# Substitutions in a helical minibinder against a TGS domain-containing protein

The starting design was a 69-residue minibinder of three helices, modelled against a TGS domain-containing protein from unclassified Chloroflexota.

Target sequence: MFEMIISVQLHTILQRQTPEGLVRAMEVSLSDGCTIADLIAHLGIKLSPDALLIAVNGRVADVHQPLSNGDHINLMPAISGG

Starting binder sequence: DEEEALLAILSNPEDRKEFKREVKIFMKYAERVINEAADDGDARLTRRYRRILRVFKRWLKLVEAVEAA

The two are predicted to dock like this:
Amino acid sequence: MFEMIISVQLHTILQRQTPEGLVRAMEVSLSDGCTIADLIAHLGIKLSPDALLIAVNGRVADVHQPLSNGDHINLMPAISGG
Amino acid sequence: DEEEALLAILSNPEDRKEFKREVKIFMKYAERVINEAADDGDARLTRRYRRILRVFKRWLKLVEAVEAA
Repeated sequence: MFEMIISVQLHTILQRQTPEGLVRAMEVSLSDGCTIADLIAHLGIKLSPDALLIAVNGRVADVHQPLSNGDHINLMPAISGG
Repeated sequence: DEEEALLAILSNPEDRKEFKREVKIFMKYAERVINEAADDGDARLTRRYRRILRVFKRWLKLVEAVEAA
């Protein structure tokens, strides 16, 4: 079973605070056959899928879409402040 | 919490500039989905992405208010 390498761009409140600053981009290794939902779970993002705009390689995608090796993922939360 | 995280982003000029740029990009994505979904008669998807667009519009107004302050 092969692993995929996925490039992830985290936007706004999804960015990770580290001693070196805010982390906006990372590479993630996932098992072949994983979906965007699996990626979100791997990242520990607890937002409902309905509260995320997900773009794969520049096109808006659904959480059930399978990932391919080398995909570029943008995760943009769309939560209201109340 | 999400509001505190947003305010932290907006308080840093470099992060605020990038946030504004990102919001505008994602507004275009949402508008594209809305147009396509409306043409296809998919009311559920249209409604979802109109809600998302409203959030982004509110964020854009917020960042513009911070810039004016």

Binder helix 1 rested on target Thr12, Ile13 and Ile79. Helix 2 crossed the target's strands, with binder Phe26 against target His11, Leu53, Asn74 and Met76, and binder Glu22 hydrogen-bonded to that histidine. Helix 3 followed the target from Met76 to Ser80, while its Arg48 and Arg51 bonded to the backbone of target Pro49 and Asp50, respectively.

All structures and binding outcomes here were predicted by computer, not measured. Each design was made from the running best and compared with it, and substitutions always refer to the binder.

## Design 1

With p.Arg51Ile/p.Val55Trp/p.Trp59Ala, predicted affinity decreased. No reliable pose emerged, so the new contacts were unknown. In helix 3, Arg51 had bonded to target Asp50, Val55 had lain against target Ala78, Ile79 and Ser80, and Trp59 against target Met76, Pro77 and Ile79. The lost hydrogen-bond donor or the relocated bulk may have contributed, and the starting design remained the running best.

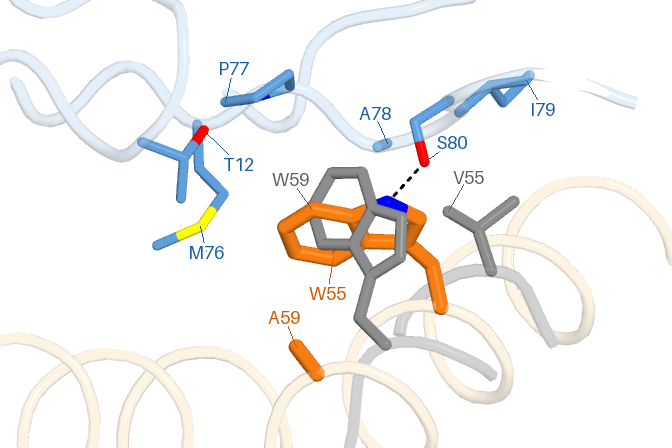
Binder p.Val55Trp/p.Trp59Ala beside target Met76 to Ser80, with old side chains in gray, new ones in orange and target residues in blue. Dashes in these pictures mark polar contacts in a single prediction; the text counts only contacts that most of the models share.

## Design 2

The pair p.Glu18Gln/p.Trp59Asp was predicted to be beneficial and became the running best. Asp59 only grazed target Ile79, giving up the tryptophan's packing, and Gln18 in helix 2 lost a marginal contact with target Arg24. Binder Asp15 also lost its salt bridge to that arginine. However, binder Tyr29 gained a backbone hydrogen bond, and binder Leu45 a packing contact, at target Val60, suggesting that the binder had settled differently.

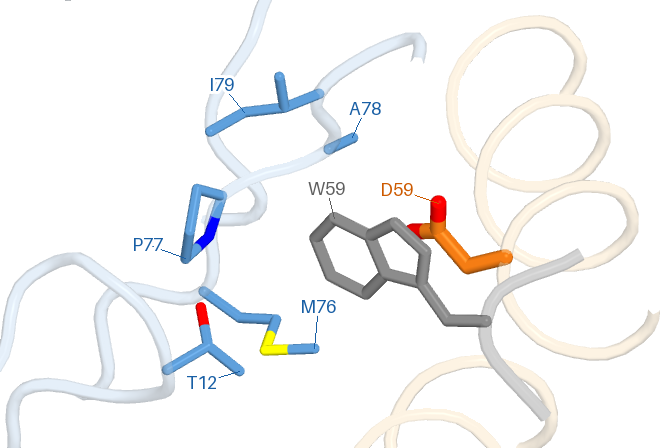
Binder p.Trp59Asp near target Met76, Pro77 and Ile79.

## Design 3

The calculation disfavored p.Glu3Gln/p.Glu36Tyr, and neither was kept. Glu3 in helix 1 had brushed target Gly81, whereas Gln3 had no stable contact, and position 36 in helix 2 had none before or after. Binder Glu2 slipped off target Ile79, but the contacts otherwise explained little.

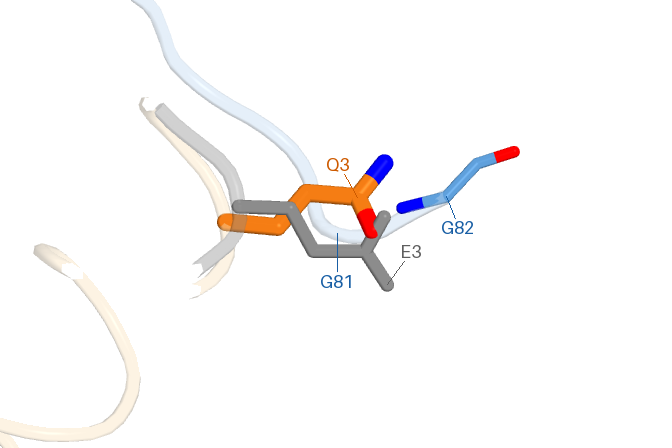
Binder p.Glu3Gln near target Gly81 and Gly82.

## Design 4

The helix 1 substitutions p.Glu3Ser/p.Leu6Met were predicted to be roughly neutral and were not retained. Met6 packed against target Ile13, which leucine had only skimmed, while Ser3 lost touch with target Gly81. The salt bridge from binder Asp15 to target Arg24 returned, but binder Tyr29 lost its hydrogen bond to target Val60. Gains and losses may have cancelled.

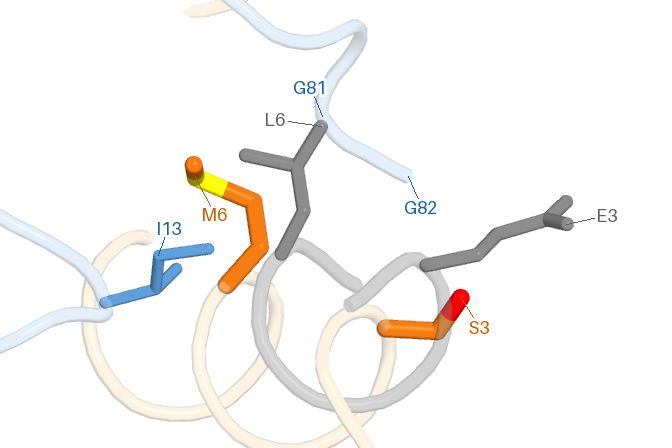
Binder p.Glu3Ser/p.Leu6Met near target Ile13, Gly81 and Gly82.

## Design 5

The modelled interaction became weaker with p.Arg48His/p.Arg51Lys/p.Val55Asn, all in helix 3, and the running best stood. Arg48 had hydrogen-bonded to the backbone of target Pro49 and Leu52, whereas the shorter histidine merely leaned on target Asp50. Lys51 lost a faint contact with that aspartate. Polar Asn55 kept target Ala78 but released Ile79 and Ser80, so reduced reach and poorer nonpolar packing were both plausible causes.

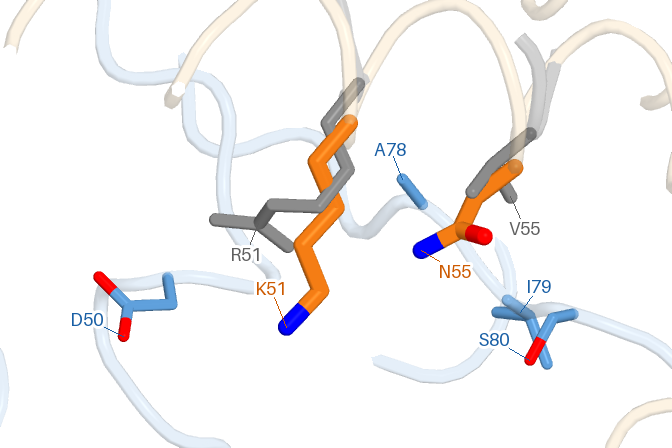
Binder p.Arg51Lys/p.Val55Asn near target Asp50, Ala78, Ile79 and Ser80.

## Design 6

For p.Glu2Phe/p.Glu36Gln/p.Arg48Phe the predicted effect was strongly negative, and the design was discarded. The binder could not be placed with confidence. Glu2 had rested on target Ile13, Leu47 and Ile79, while Glu36 had no lasting partner. Phenylalanine could not supply the hydrogen bonds that Arg48 had made to the target backbone, although that substitution was not tested alone.

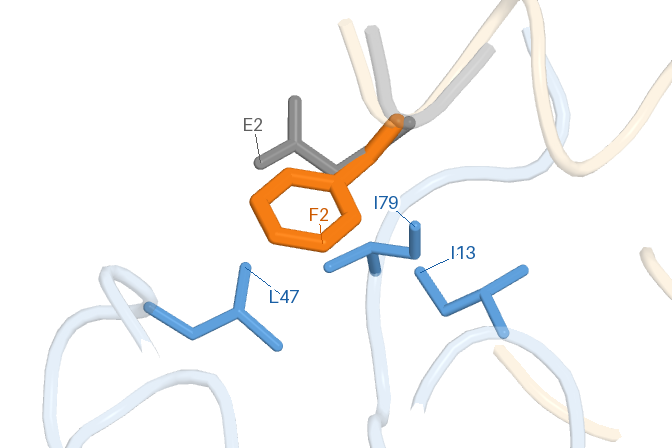
Binder p.Glu2Phe near target Ile13, Leu47 and Ile79.

## Design 7

Predicted affinity increased with p.Glu3Arg/p.Glu22Asp/p.Leu45Tyr, and all three were carried forward. Arg3 packed against target Gly81, which glutamate had scarcely reached. The shorter Asp22 preserved the hydrogen bond to target His11 and lay against target Met76, while Tyr45 in helix 3 gave up leucine's contact with target Val60. Binder Asp59 and Leu62 also engaged Gly81, so a closer hold on the target's C-terminal tail may have helped.

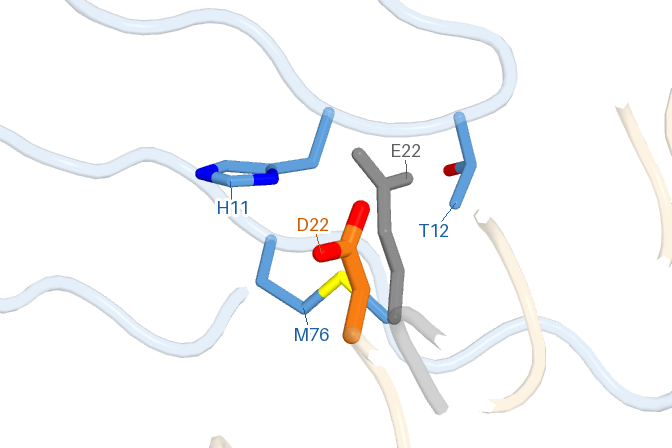
Binder p.Glu22Asp beside target His11, Thr12 and Met76.

## Design 8

The substitutions p.Leu6Phe/p.Asp22Gly were predicted to be highly deleterious and were rejected. No dependable pose was obtained. Leu6 had lightly touched target Ile13 and the tail from Ile79 to Gly81, where a ring might not have fitted. Glycine removed the side chain that bonded to target His11 and may also have destabilized helix 2.

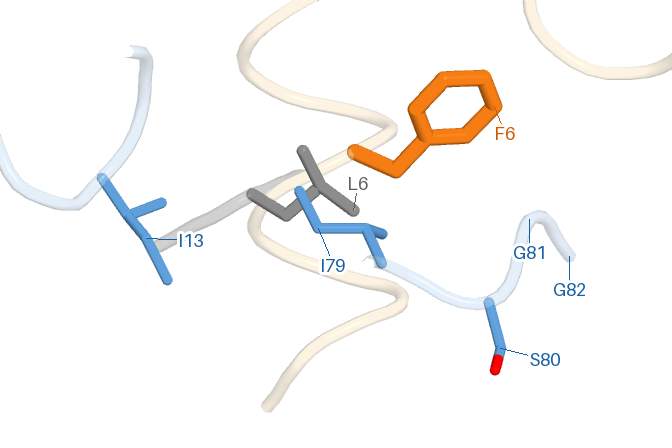
Binder p.Leu6Phe near target Ile13 and Ile79 to Gly82.

## Design 9

The single substitution p.Ile9Phe strengthened the modelled interaction and gave a new running best. Isoleucine at this helix 1 position had contacted target Thr12 and Ile13, whereas phenylalanine kept only Thr12. Nearby, binder Leu6 came to pack against target Ile13, Phe19 against target Met76 and Asp22 against target His11. The ring therefore seemed to help by seating its neighbors.

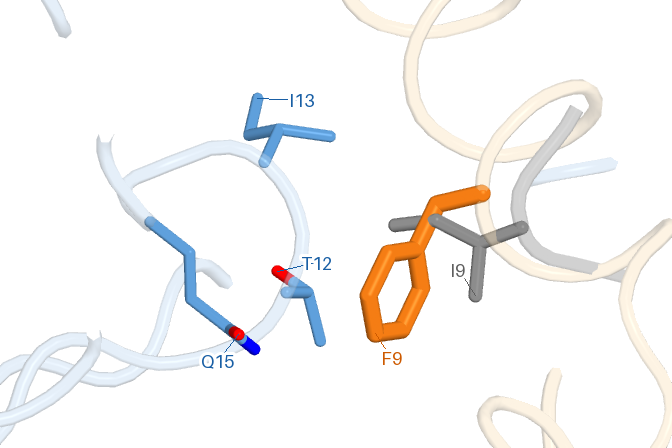
Binder p.Ile9Phe beside target Thr12, Ile13 and Gln15.

## Design 10

With p.Phe19Trp/p.Asp59Val, predicted affinity fell sharply, and neither was kept. The pose was too uncertain to interpret. Phe19 in helix 2 had lain against target Thr12 and Met76, where tryptophan may have been too large. Valine's side chain, in turn, could not form a hydrogen bond like that between Asp59 and the backbone of target Gly81.

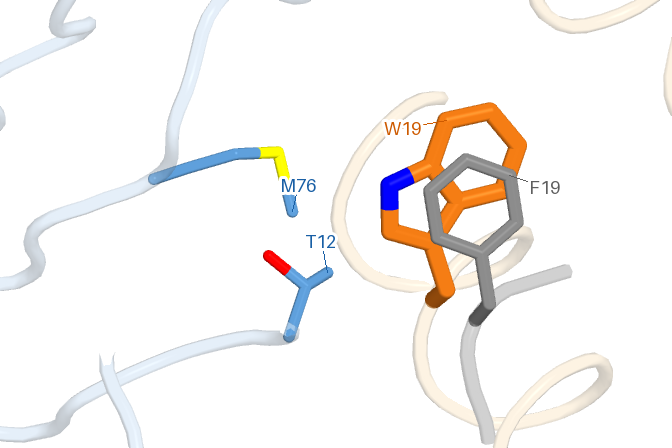
Binder p.Phe19Trp near target Thr12 and Met76.

## Design 11

The calculation was largely indifferent to p.Gln18Ala/p.Arg32Tyr/p.Leu62Phe, leaving the running best unchanged. Ala18 lost a slight contact with target Arg24, and position 32 in helix 2 exchanged a glancing contact with target Gly58 for one with target Arg59. Phe62 in helix 3 left target Gly81. New bonds from binder Arg58 to the backbone of target Ile79 and Ser80 may have compensated.

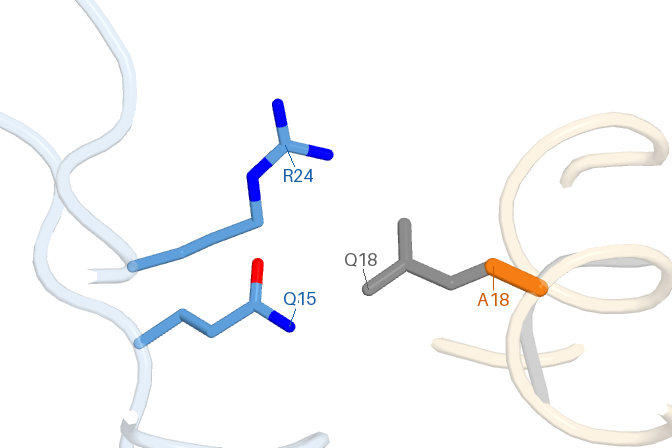
Binder p.Gln18Ala near target Gln15 and Arg24.

## Design 12

On its own, p.Phe19Leu had a large negative predicted effect and was not adopted. Leucine still touched target Thr12 but no longer reached target Met76. Binder Arg3 also lost its hydrogen bond to target Gly81, and binder Tyr49 its contact with target Leu53. Hydrophobicity alone appeared insufficient here, perhaps because the flat ring was needed to span the threonine and methionine.

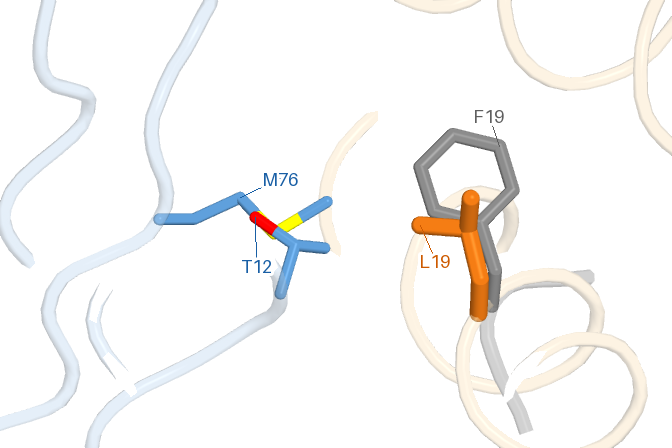
Binder p.Phe19Leu beside target Thr12 and Met76.

## Design 13

The combination p.Glu2Pro/p.Phe19Leu/p.Arg48Lys was disfavored by the calculation and set aside. Pro2 kept target Ile79 but lost Ile13 and Leu47, and Leu19 again missed target Met76. Lys48 retained the backbone bond to target Pro49, without arginine's bond to target Leu52 or its salt bridge to target Asp50. The contacts did not explain why the decline was milder than with p.Phe19Leu alone.

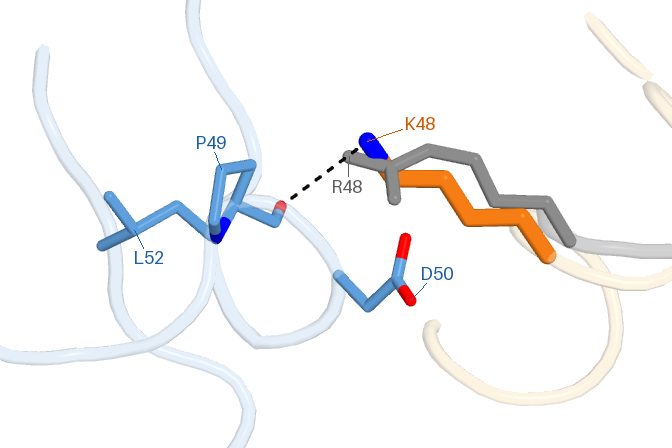
Binder p.Arg48Lys beside target Pro49, Asp50 and Leu52.

## Design 14

The predicted effect of p.Ala30Thr/p.Arg58Ala/p.Lys61Ala was positive, making this the running best. Thr30 in helix 2 came within marginal reach of target Leu53 and Val60, which alanine had not contacted. In helix 3, Ala58 gave up arginine's packing and backbone bond at target Gly82, while position 61 remained clear of the target. The contacts offered no clear reason for the gain.

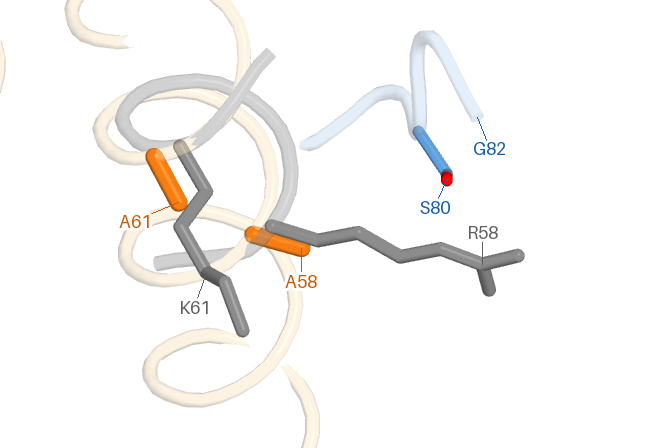
Binder p.Arg58Ala/p.Lys61Ala near target Ser80 and Gly82.

## Design 15

The modelled interaction became much weaker with p.Leu6His/p.Phe9His/p.Tyr29Met, which were dropped. His6 kept leucine's contacts with target Thr12 and Ile79, added Ile13 and Pro77, and hydrogen-bonded to Thr12, on which His9 also stayed. Met29 in helix 2 kept target Gly58 but lost target Ala55, and binder Arg3 left target Gly81. Burying polar histidines may have cost more than the added contacts returned.

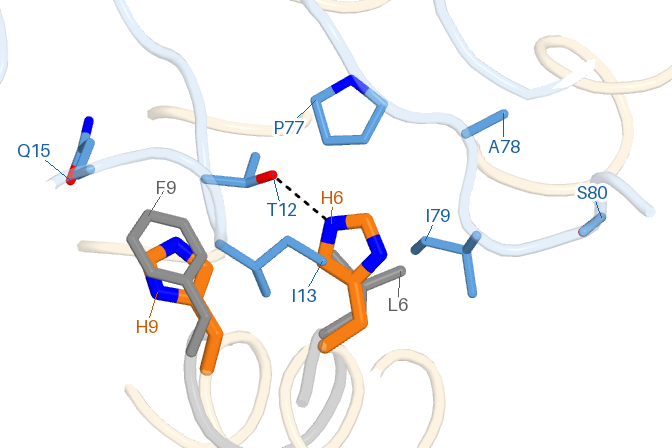
Binder p.Leu6His/p.Phe9His near target Thr12, Ile13, Pro77 and Ile79.

## Design 16

Predicted affinity decreased markedly with p.Glu2Pro/p.Phe19Leu, and the running best was retained. Pro2 only grazed target Ile13, Leu47 and Ile79, against which glutamate had packed, and Leu19 once more lacked target Met76. Binder Asp59 gained bonds to the backbone of target Ile79 and Ser80, but binder Arg3 left target Gly81. Given design 12, the leucine could have accounted for much of the loss.

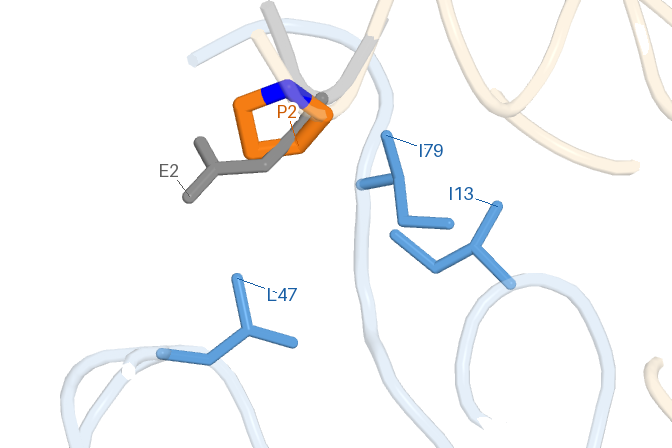
Binder p.Glu2Pro near target Ile13, Leu47 and Ile79.

## Design 17

The calculation strongly disfavored p.Phe19Leu/p.Phe26Gln, and neither was carried forward. No trustworthy pose was found. Phe26 had covered target His11, Leu53, Asn74 and Met76, a surface probably ill suited to a smaller, polar glutamine. Its own effect could not be separated from the already costly loss of binder Phe19.

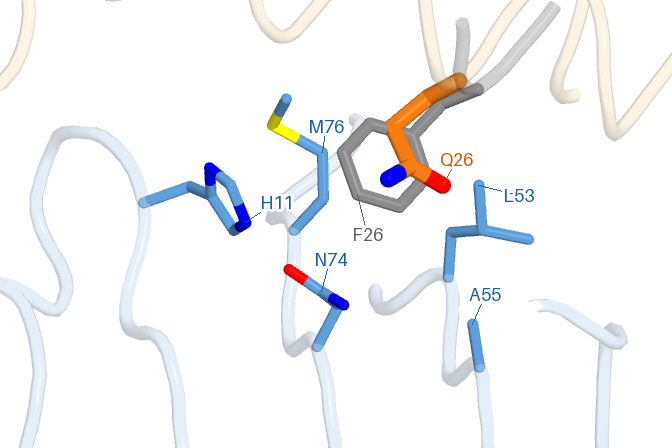
Binder p.Phe26Gln near target His11, Leu53, Asn74 and Met76.

## Design 18

The helix 2 substitutions p.Ile25Val/p.Val33Ala were predicted to be beneficial and were kept. Position 25 had no persistent target contact in either form, and Ala33 packed against target Val60 as valine had. The smaller side chains may have let the helix sit more comfortably, but the contacts showed no gain, and binder Arg48 lost its bond to target Leu52.

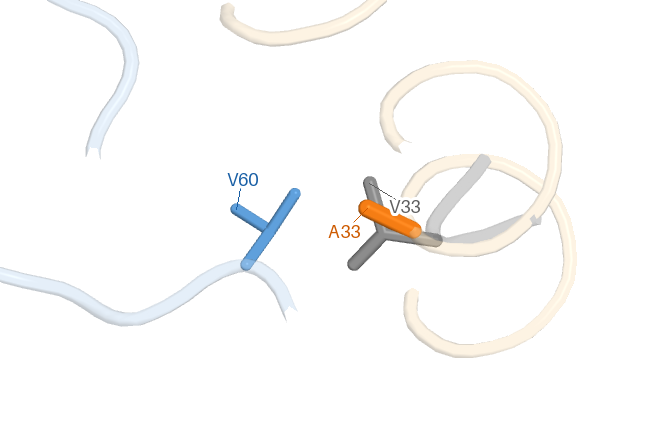
Binder p.Val33Ala beside target Val60.

## The final design and the target's preferences

Design 18 was the overall best, with a confidently modelled interface and far higher predicted affinity than the starting design. It accumulated the substitutions of designs 2, 7, 9, 14 and 18.

Final binder sequence: DEREALLAFLSNPEDRKQFKRDVKVFMKYTERAINEAADDGDARYTRRYRRILRVFKADLALVEAVEAA

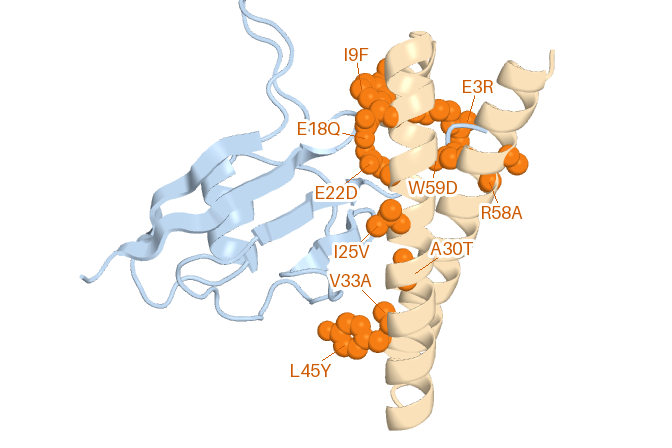
The final complex, with the target in pale blue, the binder in pale orange and side chains that differ from the start as orange spheres.

The predictions favored a nonpolar center over target Leu53, Met76 and Ala78, supplied by binder Phe19, Val23, Phe26, Tyr49, Ile52, Val55 and Phe56, although several of these were never varied. The clearest evidence, from single substitutions, was for phenylalanine at binder positions 9 and 19, both against target Thr12. Binder Glu2 and Leu6 extended the packing to target Ile79, binder Tyr29 covered target Ala55 and Gly58, and alanine sufficed at position 33 against target Val60.

Around this center, the favored designs carried polar partners: binder Asp22 for target His11, Arg48 for the backbone of target Pro49, and Arg3 and Asp59 at target Gly81. In the final model, binder Glu36 also formed a salt bridge with target Arg59, and binder Tyr45 hydrogen-bonded to target Asp62.

Above all, the predictions argued against leucine at binder position 19. Less certainly, since these came only in combinations, they disfavored replacing Glu2, Phe26, Arg48 or Val55, placing histidines at positions 6 and 9, and putting glycine at position 22.